A phenylalanine, set in a loop rich in proline and alanine, was the most distinctive residue of this site on the proteinase inhibitor I42 chagasin domain-containing protein from a Chloroflexota bacterium. The binder was an antibody Fv. Its residues are marked HC (heavy chain) or LC (light chain) and numbered sequentially along each chain; unmarked residues are the target's. All structures and binding effects here were computed, not measured, and may be mistaken.

Target sequence: MATTPTAGFDVVITDTDRAVTVKSGQRIELVLHAKPGMSDWSGVNVDDYTVLRAVPTGIMAARGVTIAGYEAARPGTATIRATATPNCSPGAACPAFAMIFEVQVTVV

Starting binder: VH: QVQLQESGPGLVKPSETLSLTCSVSGGSLGYKNWTWIRQPPGKGLEWVGYILLIRIKRYNPSLKSRITISVAPSKNHFSLELTSMTAADTAVYYCARQDLSLNTGLDYWGQGTLVTVSS VL: DIVMTQSPVSLPVTPGEPASISCNSSQSLLNMFGENRLDWYLQKPGQSPKLMIYLGSKRYFGVPDRFSGSGSGTDFTLKISRVEAEDVGVYYCMQSVQTPLTFGPGTRVDIK

Predicted complex (target, then binder):
């Protein structure tokens, strides 16, 4: 289930992935689930959009789930990143950290 | 190599606003915790506040109404403003960085700049 | 606020001898991922603090292996197996488990 892409995508990347290899032309679905006590994953970006081109997913993300789509547009390497922070009430003592999701995508 | 350097006035009049800038070279501002620490002469270290992921600000409650921390991404700077300065605010002010991807502590520090509050 | 304490306040040392510095916190420094959010910094005379140990026991890049950190929860120790003259300065522990971030008062290490 966690490895089955939505229709229209060839590959699923989840929060346990750190490095993946895909073929040029494949479509990638990123699916990130919020960790307990943490915000939804946000600030999703790619360091080289010429390697991984953003594509629409056609799906409204549910609360606690962050979804993004990409196409492997040219051979090379790109890194997808996202961030999550602790859920804190305004003015309350708050854990002093953030979680960084990173996955290196190699396109062949 | 990453380098941090504080800049700003060394002398501030009572009740005026301190404005400090930390210039960052050899790296980008993203995916970091950018922190201000101060040290009164001959005393220990006190956390002033930080900006995390260039957007999330946390300030020391003892100072919070007087602090503004901001970033200028186009110049690779982050800044501290501290209003209503008093003699108690005389200190060496440091900027420092935490790498959130590597989950380190404050691994790079500026050299520090002394700010004296006097008439 | 989490209160950090350190002992001793001053630690005169002979080069080549071991040294040990304690840090205690008023609350556990374990976060929800089981990490001890405790750092050790060295401030040499006239210099900025430098990161030595993070997450309680991890040596920062470039820190000699004569430095080691141990402990968990509220009690932490920094050890220097064989003190060198360049190790002189004030050692601070700092917690980052919650804001405000707080430092210990420091332990001054000097050559006898």

Each design made a substitution in the parent sequence, meaning the best design up to that point.

The first was LC T99V. LC Thr99 had paired its backbone with that of Cys94 and also hydrogen-bonded to it through its side chain. This variant's predicted binding was weaker than that of the parent sequence. It could not be placed reliably on the target. Valine resembles threonine in shape but has no hydroxyl, so the missing side-chain hydrogen bond was the likely cost.

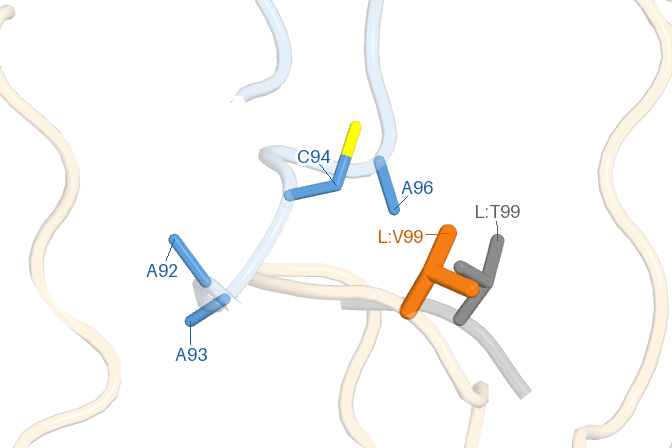
LC T99V beside Ala93 and Cys94, with the old side chain in gray, the new one in orange and target residues in blue. Throughout, dashed lines are the polar contacts of just the one model drawn; only those that persist from model to model count as bonds in the text.

HC L52M replaced a leucine that rested against Phe97, the loop's phenylalanine. Introduced into this binder, it was a predicted improvement and was carried forward. HC Met52 touched both Phe97 and Ala98, while HC Arg58 gained contact with Cys94 and HC Leu53 left Ala98. The longer, unbranched methionine probably followed the loop's surface more easily.

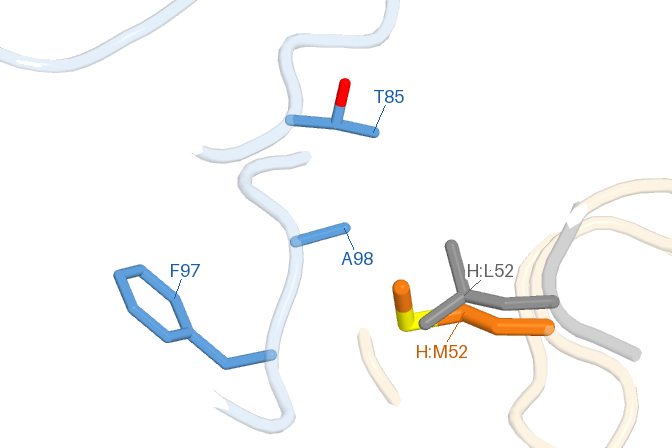
HC L52M with Thr85, Phe97 and Ala98.

LC L101H changed a leucine lying against Ala96. The binder with this substitution was a far weaker computed hit than the parent sequence. No dependable bound arrangement emerged. Alanine offers only a methyl group as its side chain, which presumably suited an aliphatic partner better than a polar ring.

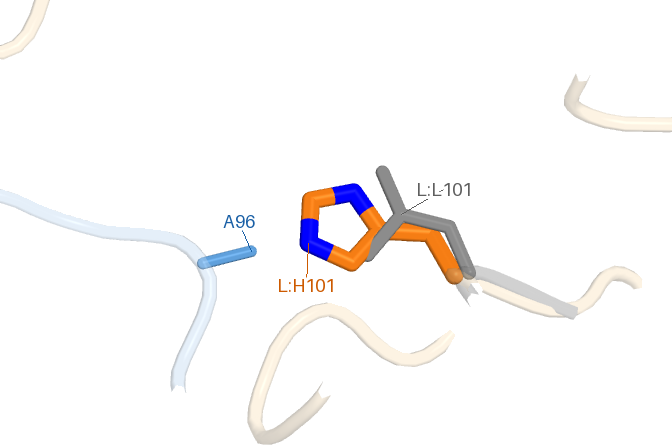
LC L101H near Ala96, with the variant laid onto the parent's pose.

With LC F33L, a ring touching Met38, Phe97 and Met99 gave way to leucine. The binder was expected to bind about as before, and the parent sequence was kept. LC Leu33 held Phe97 and Met99 but not Met38, while LC Asn31 reached Phe97 and LC Met32 reached Pro95 and Phe97. These neighbors may have compensated for the smaller hydrophobic side chain.

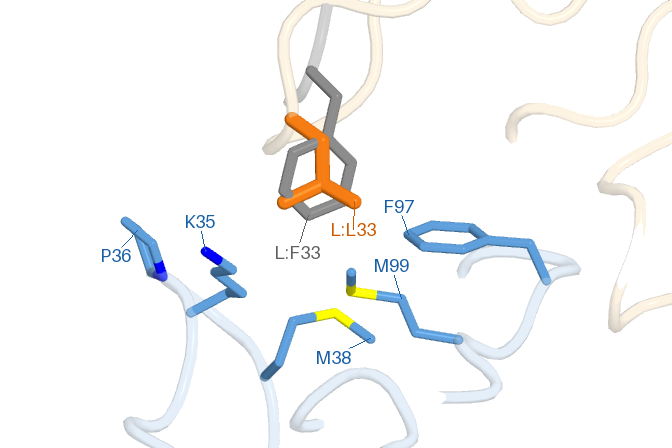
LC F33L among Met38, Phe97 and Met99.

HC L53D put aspartate where leucine had leaned on Thr83, in one of the target's strands. When this variant was assessed, its modelled binding was far weaker than the parent's. Its position on the target was uncertain. Covering a carboxylate without a compensating partner is costly, which may explain the loss.

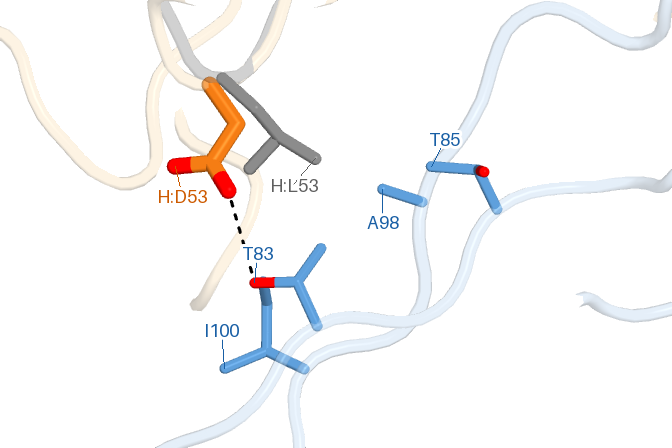
HC L53D with Thr83, Thr85, Ala98 and Ile100.

LC L101G removed the leucine side chain that met Ala96. In this binder, the substitution was a large setback for predicted binding. The model gave no trustworthy complex. Glycine probably left a gap and loosened the binder's loop; taken with the histidine result, this suggested a need for nonpolar bulk here.

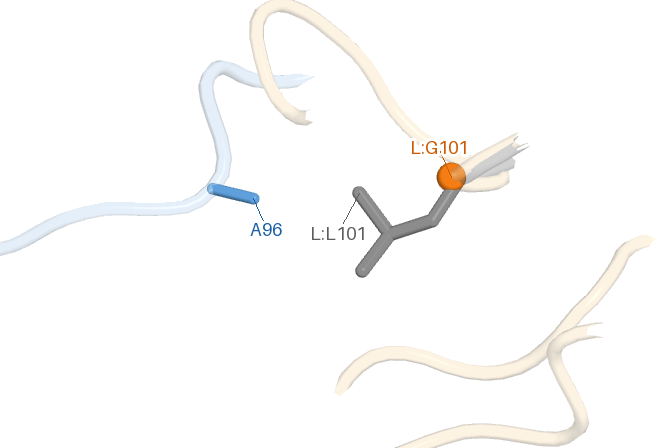
LC L101G near Ala96, superimposed on the parent's pose.

HC Y31D exchanged a tyrosine spread across the strand residues Arg81, Thr83 and Ile100. The resulting binder was predicted to be a much weaker hit than the parent sequence. HC Asp31 made no lasting contact, and HC Met52 lost Ala98. Despite the nearby positive charge of Arg81, a short acid apparently could not replace the ring's broad surface.

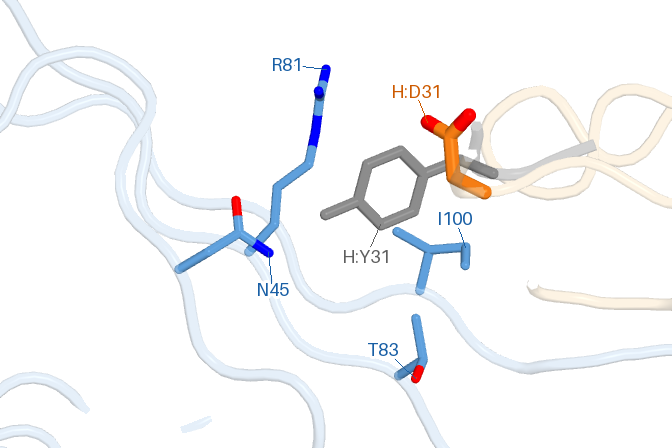
HC Y31D with Asn45, Arg81, Thr83 and Ile100.

HC Y50D made the same exchange at a tyrosine bordering Ala96. The binder was now expected to bind far less readily. No convincing pose was found. The likely reason was that a charge had replaced part of the nonpolar surroundings of the alanine.

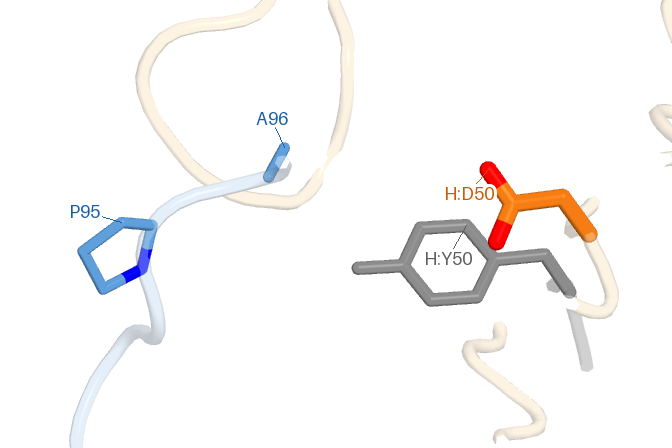
HC Y50D beside Pro95 and Ala96.

HC N103D altered an asparagine that had no consistent contact with the target. This variant's computed binding was stronger than that of the parent sequence, and it became the new parent. HC Asp103 only grazed Phe97, but HC Gln98 gained a hydrogen bond to the Ala96 backbone and LC Arg37 settled against Phe97, while HC Met52 lost Ala98. The benefit seemed indirect, with the charge perhaps organizing nearby binder side chains.

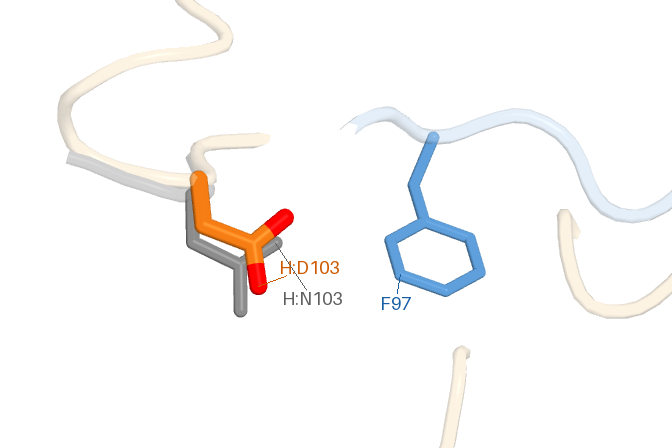
HC N103D near Phe97.

LC T99V was then made in this new parent, where the threonine still held Cys94 by both backbone and side chain. Introduced here, it was a large predicted setback. LC Val99 kept only the backbone pairing. Ala96 lost its contact with HC Tyr50 and its hydrogen bonds to HC Gln98 and LC Ser96, although HC Met52 regained Ala98. The hydroxyl probably helped to align this whole stretch of the target's loop.

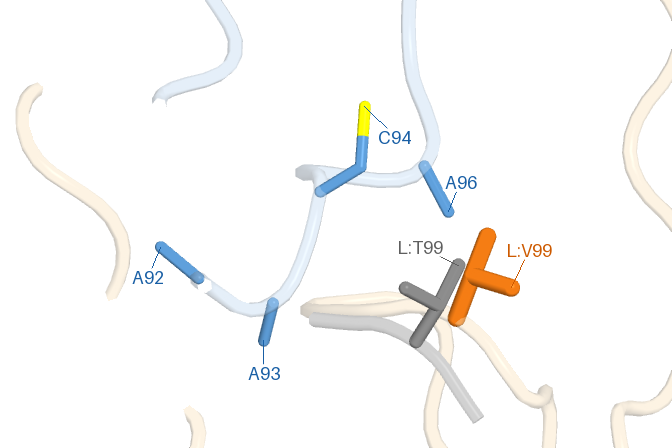
LC T99V with Ala92, Ala93, Cys94 and Ala96.

HC Y50I swapped the tyrosine against Ala96 for a branched aliphatic residue. The binder carrying it was a far weaker modelled hit than the parent sequence. As with aspartate, its placement was unreliable. Hydrophobicity alone seemed insufficient, pointing to the reach or flat shape of the ring.

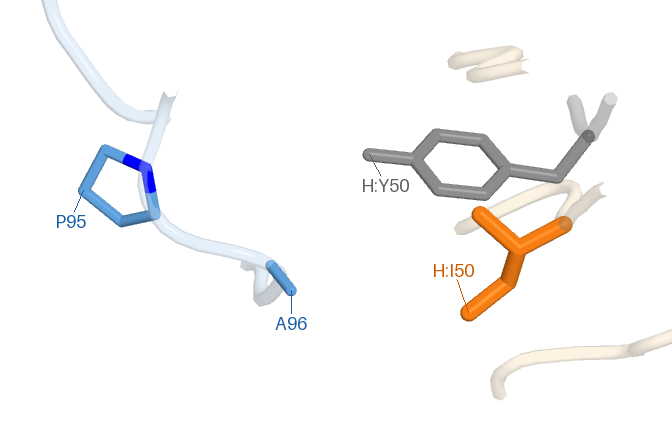
HC Y50I beside Pro95 and Ala96.

HC S101L replaced a serine that was hydrogen-bonded to Glu102. With it, the binder was predicted to bind less readily. HC Leu101 lay against Ile100 instead. The added nonpolar contact apparently did not repay the loss of a hydroxyl suited to the target's carboxylate.

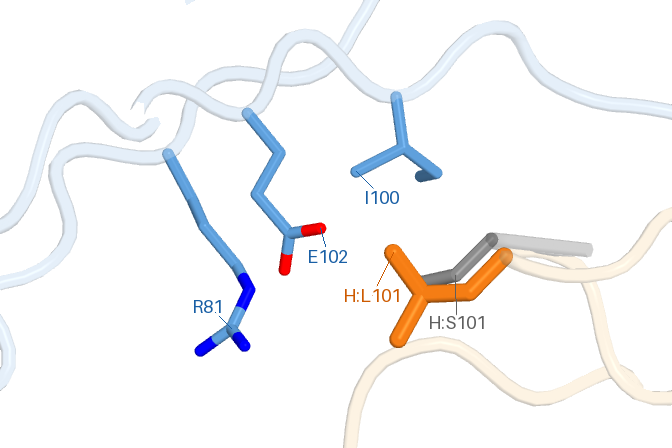
HC S101L with Arg81, Ile100 and Glu102.

HC Y31N changed the tyrosine over Arg81, Thr83 and Ile100, which in this parent also hydrogen-bonded to Asn45. The variant's predicted binding was weaker than the parent's. HC Asn31 retained only Ile100, and the bond from HC Ser101 to Glu102 disappeared. Asparagine was probably too small to span the patch.

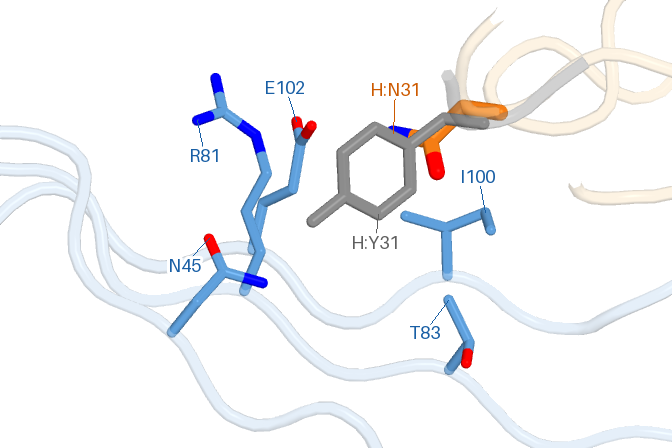
HC Y31N with Asn45, Arg81, Thr83, Ile100 and Glu102.

HC M52L restored the original leucine where methionine now touched Ala96 and Phe97. The reversion was a setback for computed binding. HC Leu52 touched Phe97 alone, and although HC Leu53 recovered Ala98, the hydrogen bonds from HC Gln98 to Ala96 and HC Ser101 to Glu102 were lost. Methionine was thus favored in both backgrounds, plausibly for its flexible fit.

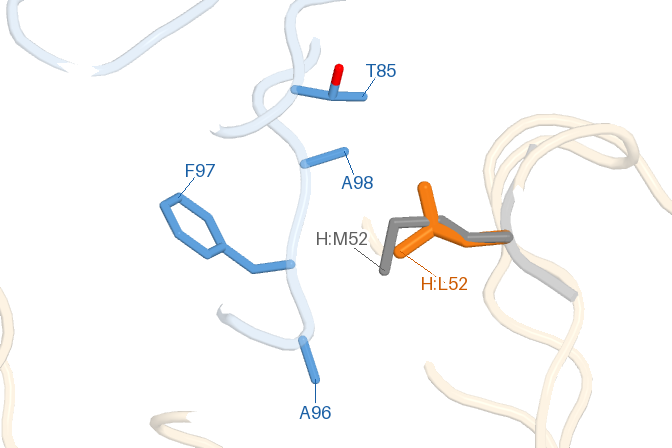
HC M52L with Thr85, Ala96, Phe97 and Ala98.

HC Y31L put leucine in place of the tyrosine that bonded to Asn45 and covered Arg81, Thr83 and Ile100. This binder was a weaker predicted hit than the parent sequence. HC Leu31 merely brushed those strand residues and made no bond to Asn45, while HC Ser101 again lost Glu102. A nonpolar side chain without the ring seemed to lack the necessary reach.

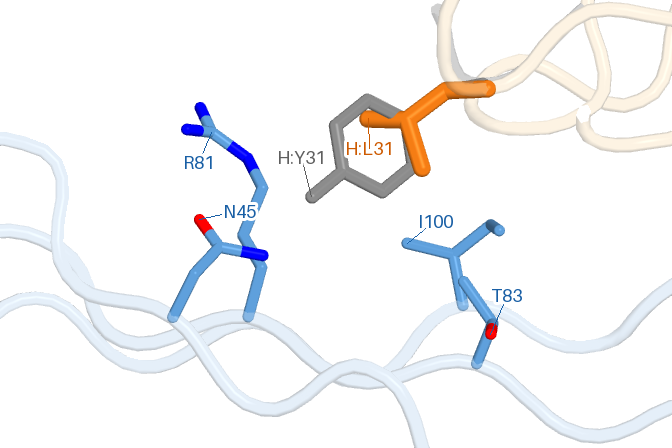
HC Y31L near Asn45, Arg81, Thr83 and Ile100.

HC D103K reversed the charge of the aspartate at the edge of Phe97. The binder was now modelled as binding less readily. HC Lys103 found no stable partner on the target. HC Gln98 lost its bond to Ala96, HC Leu100 lost Ala98 and LC Phe33 lost Met38, while HC Leu53 picked up Ala98 and LC Met32 picked up Phe97. This fitted the idea that the acid worked by positioning its neighbors.

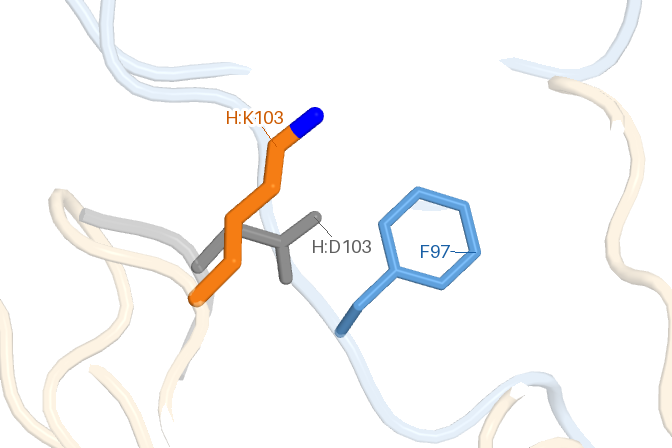
HC D103K near Phe97.

HC Y31W enlarged the aromatic residue that contacted Asn45, Arg81, Thr83 and Ile100. On assessment, this variant's predicted binding was far weaker than the parent's. HC Trp31 still covered the strand residues but lacked the Asn45 hydrogen bond. HC Arg58 left Cys94, and HC Gln98 and HC Ser101 lost their bonds to Ala96 and Glu102. The bulkier ring may have shifted the binder enough to disturb contacts elsewhere.

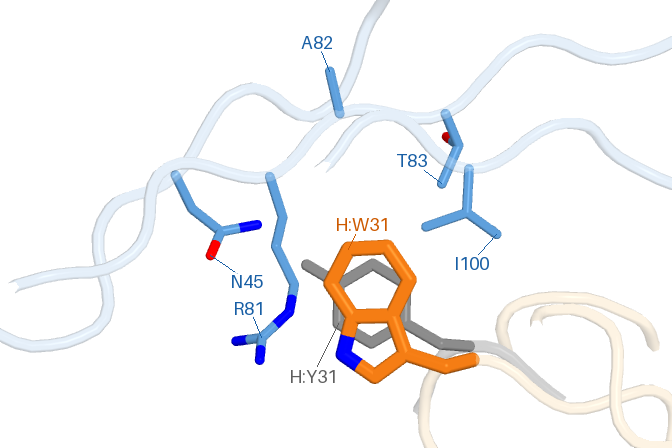
HC Y31W with Asn45, Arg81, Thr83 and Ile100.

HC L100Y replaced a leucine nestled among Phe97, Ala98 and Ile100. Introduced into this binder, it was a large setback for predicted binding. The complex could not be modelled with confidence, so no contacts explained the result. Tyrosine may have been too large for the space where loop met strand.

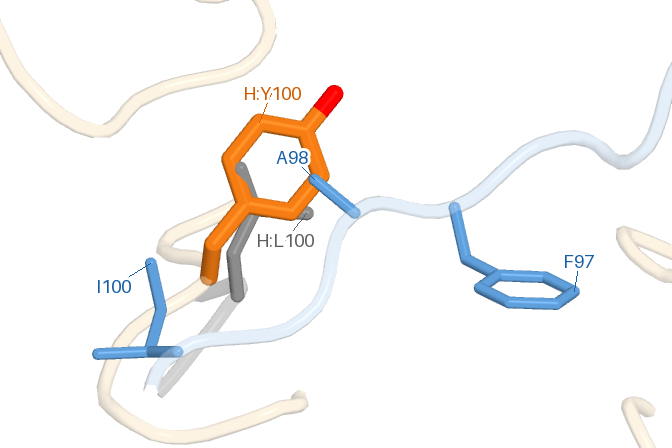
HC L100Y among Phe97, Ala98 and Ile100.

The best design overall carried HC L52M/N103D. Its predicted binding was far better than that of the starting binder, and its interface was modelled with moderate confidence.

Final binder: VH: QVQLQESGPGLVKPSETLSLTCSVSGGSLGYKNWTWIRQPPGKGLEWVGYIMLIRIKRYNPSLKSRITISVAPSKNHFSLELTSMTAADTAVYYCARQDLSLDTGLDYWGQGTLVTVSS VL: DIVMTQSPVSLPVTPGEPASISCNSSQSLLNMFGENRLDWYLQKPGQSPKLMIYLGSKRYFGVPDRFSGSGSGTDFTLKISRVEAEDVGVYYCMQSVQTPLTFGPGTRVDIK

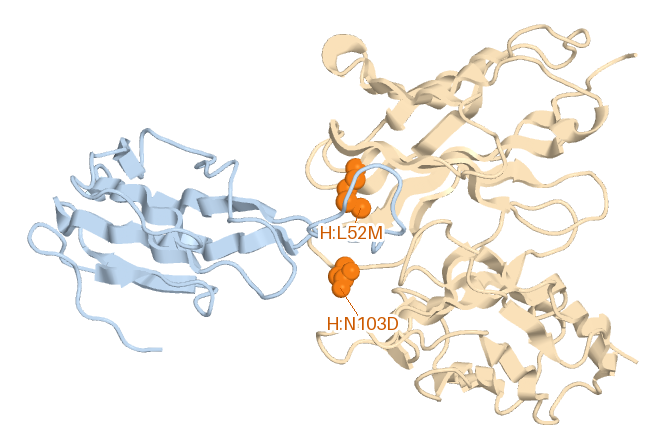
The final complex, with the target in pale blue, the binder in pale orange and the side chains changed by HC L52M/N103D as orange spheres.

The predictions favored a binder that surrounded the loop from Cys94 to Ala98 with well-fitted nonpolar side chains while hydrogen-bonding to its backbone. That meant the ring of HC Tyr50 and the aliphatic LC Leu101 at Ala96, flexible HC Met52 and medium-sized HC Leu100 at Phe97, and the hydroxyl of LC Thr99 at Cys94. An acid at HC position 103 appeared to support this arrangement indirectly, and LC position 33 accepted either phenylalanine or leucine. On the strands, the preferred residues were HC Tyr31 across Arg81, Thr83 and Ile100, HC Leu53 on Thr83, and the small hydrogen-bond donor HC Ser101 at Glu102.

The changes to avoid, by the same predictions, were aspartate at HC positions 31, 50 and 53, lysine at HC position 103, trading a bonded hydroxyl for a nonpolar group, shrinking HC Tyr31 or the side chains of HC Tyr50 and LC Leu101, and introducing a larger or more polar ring at HC Tyr31, HC Leu100 or LC Leu101.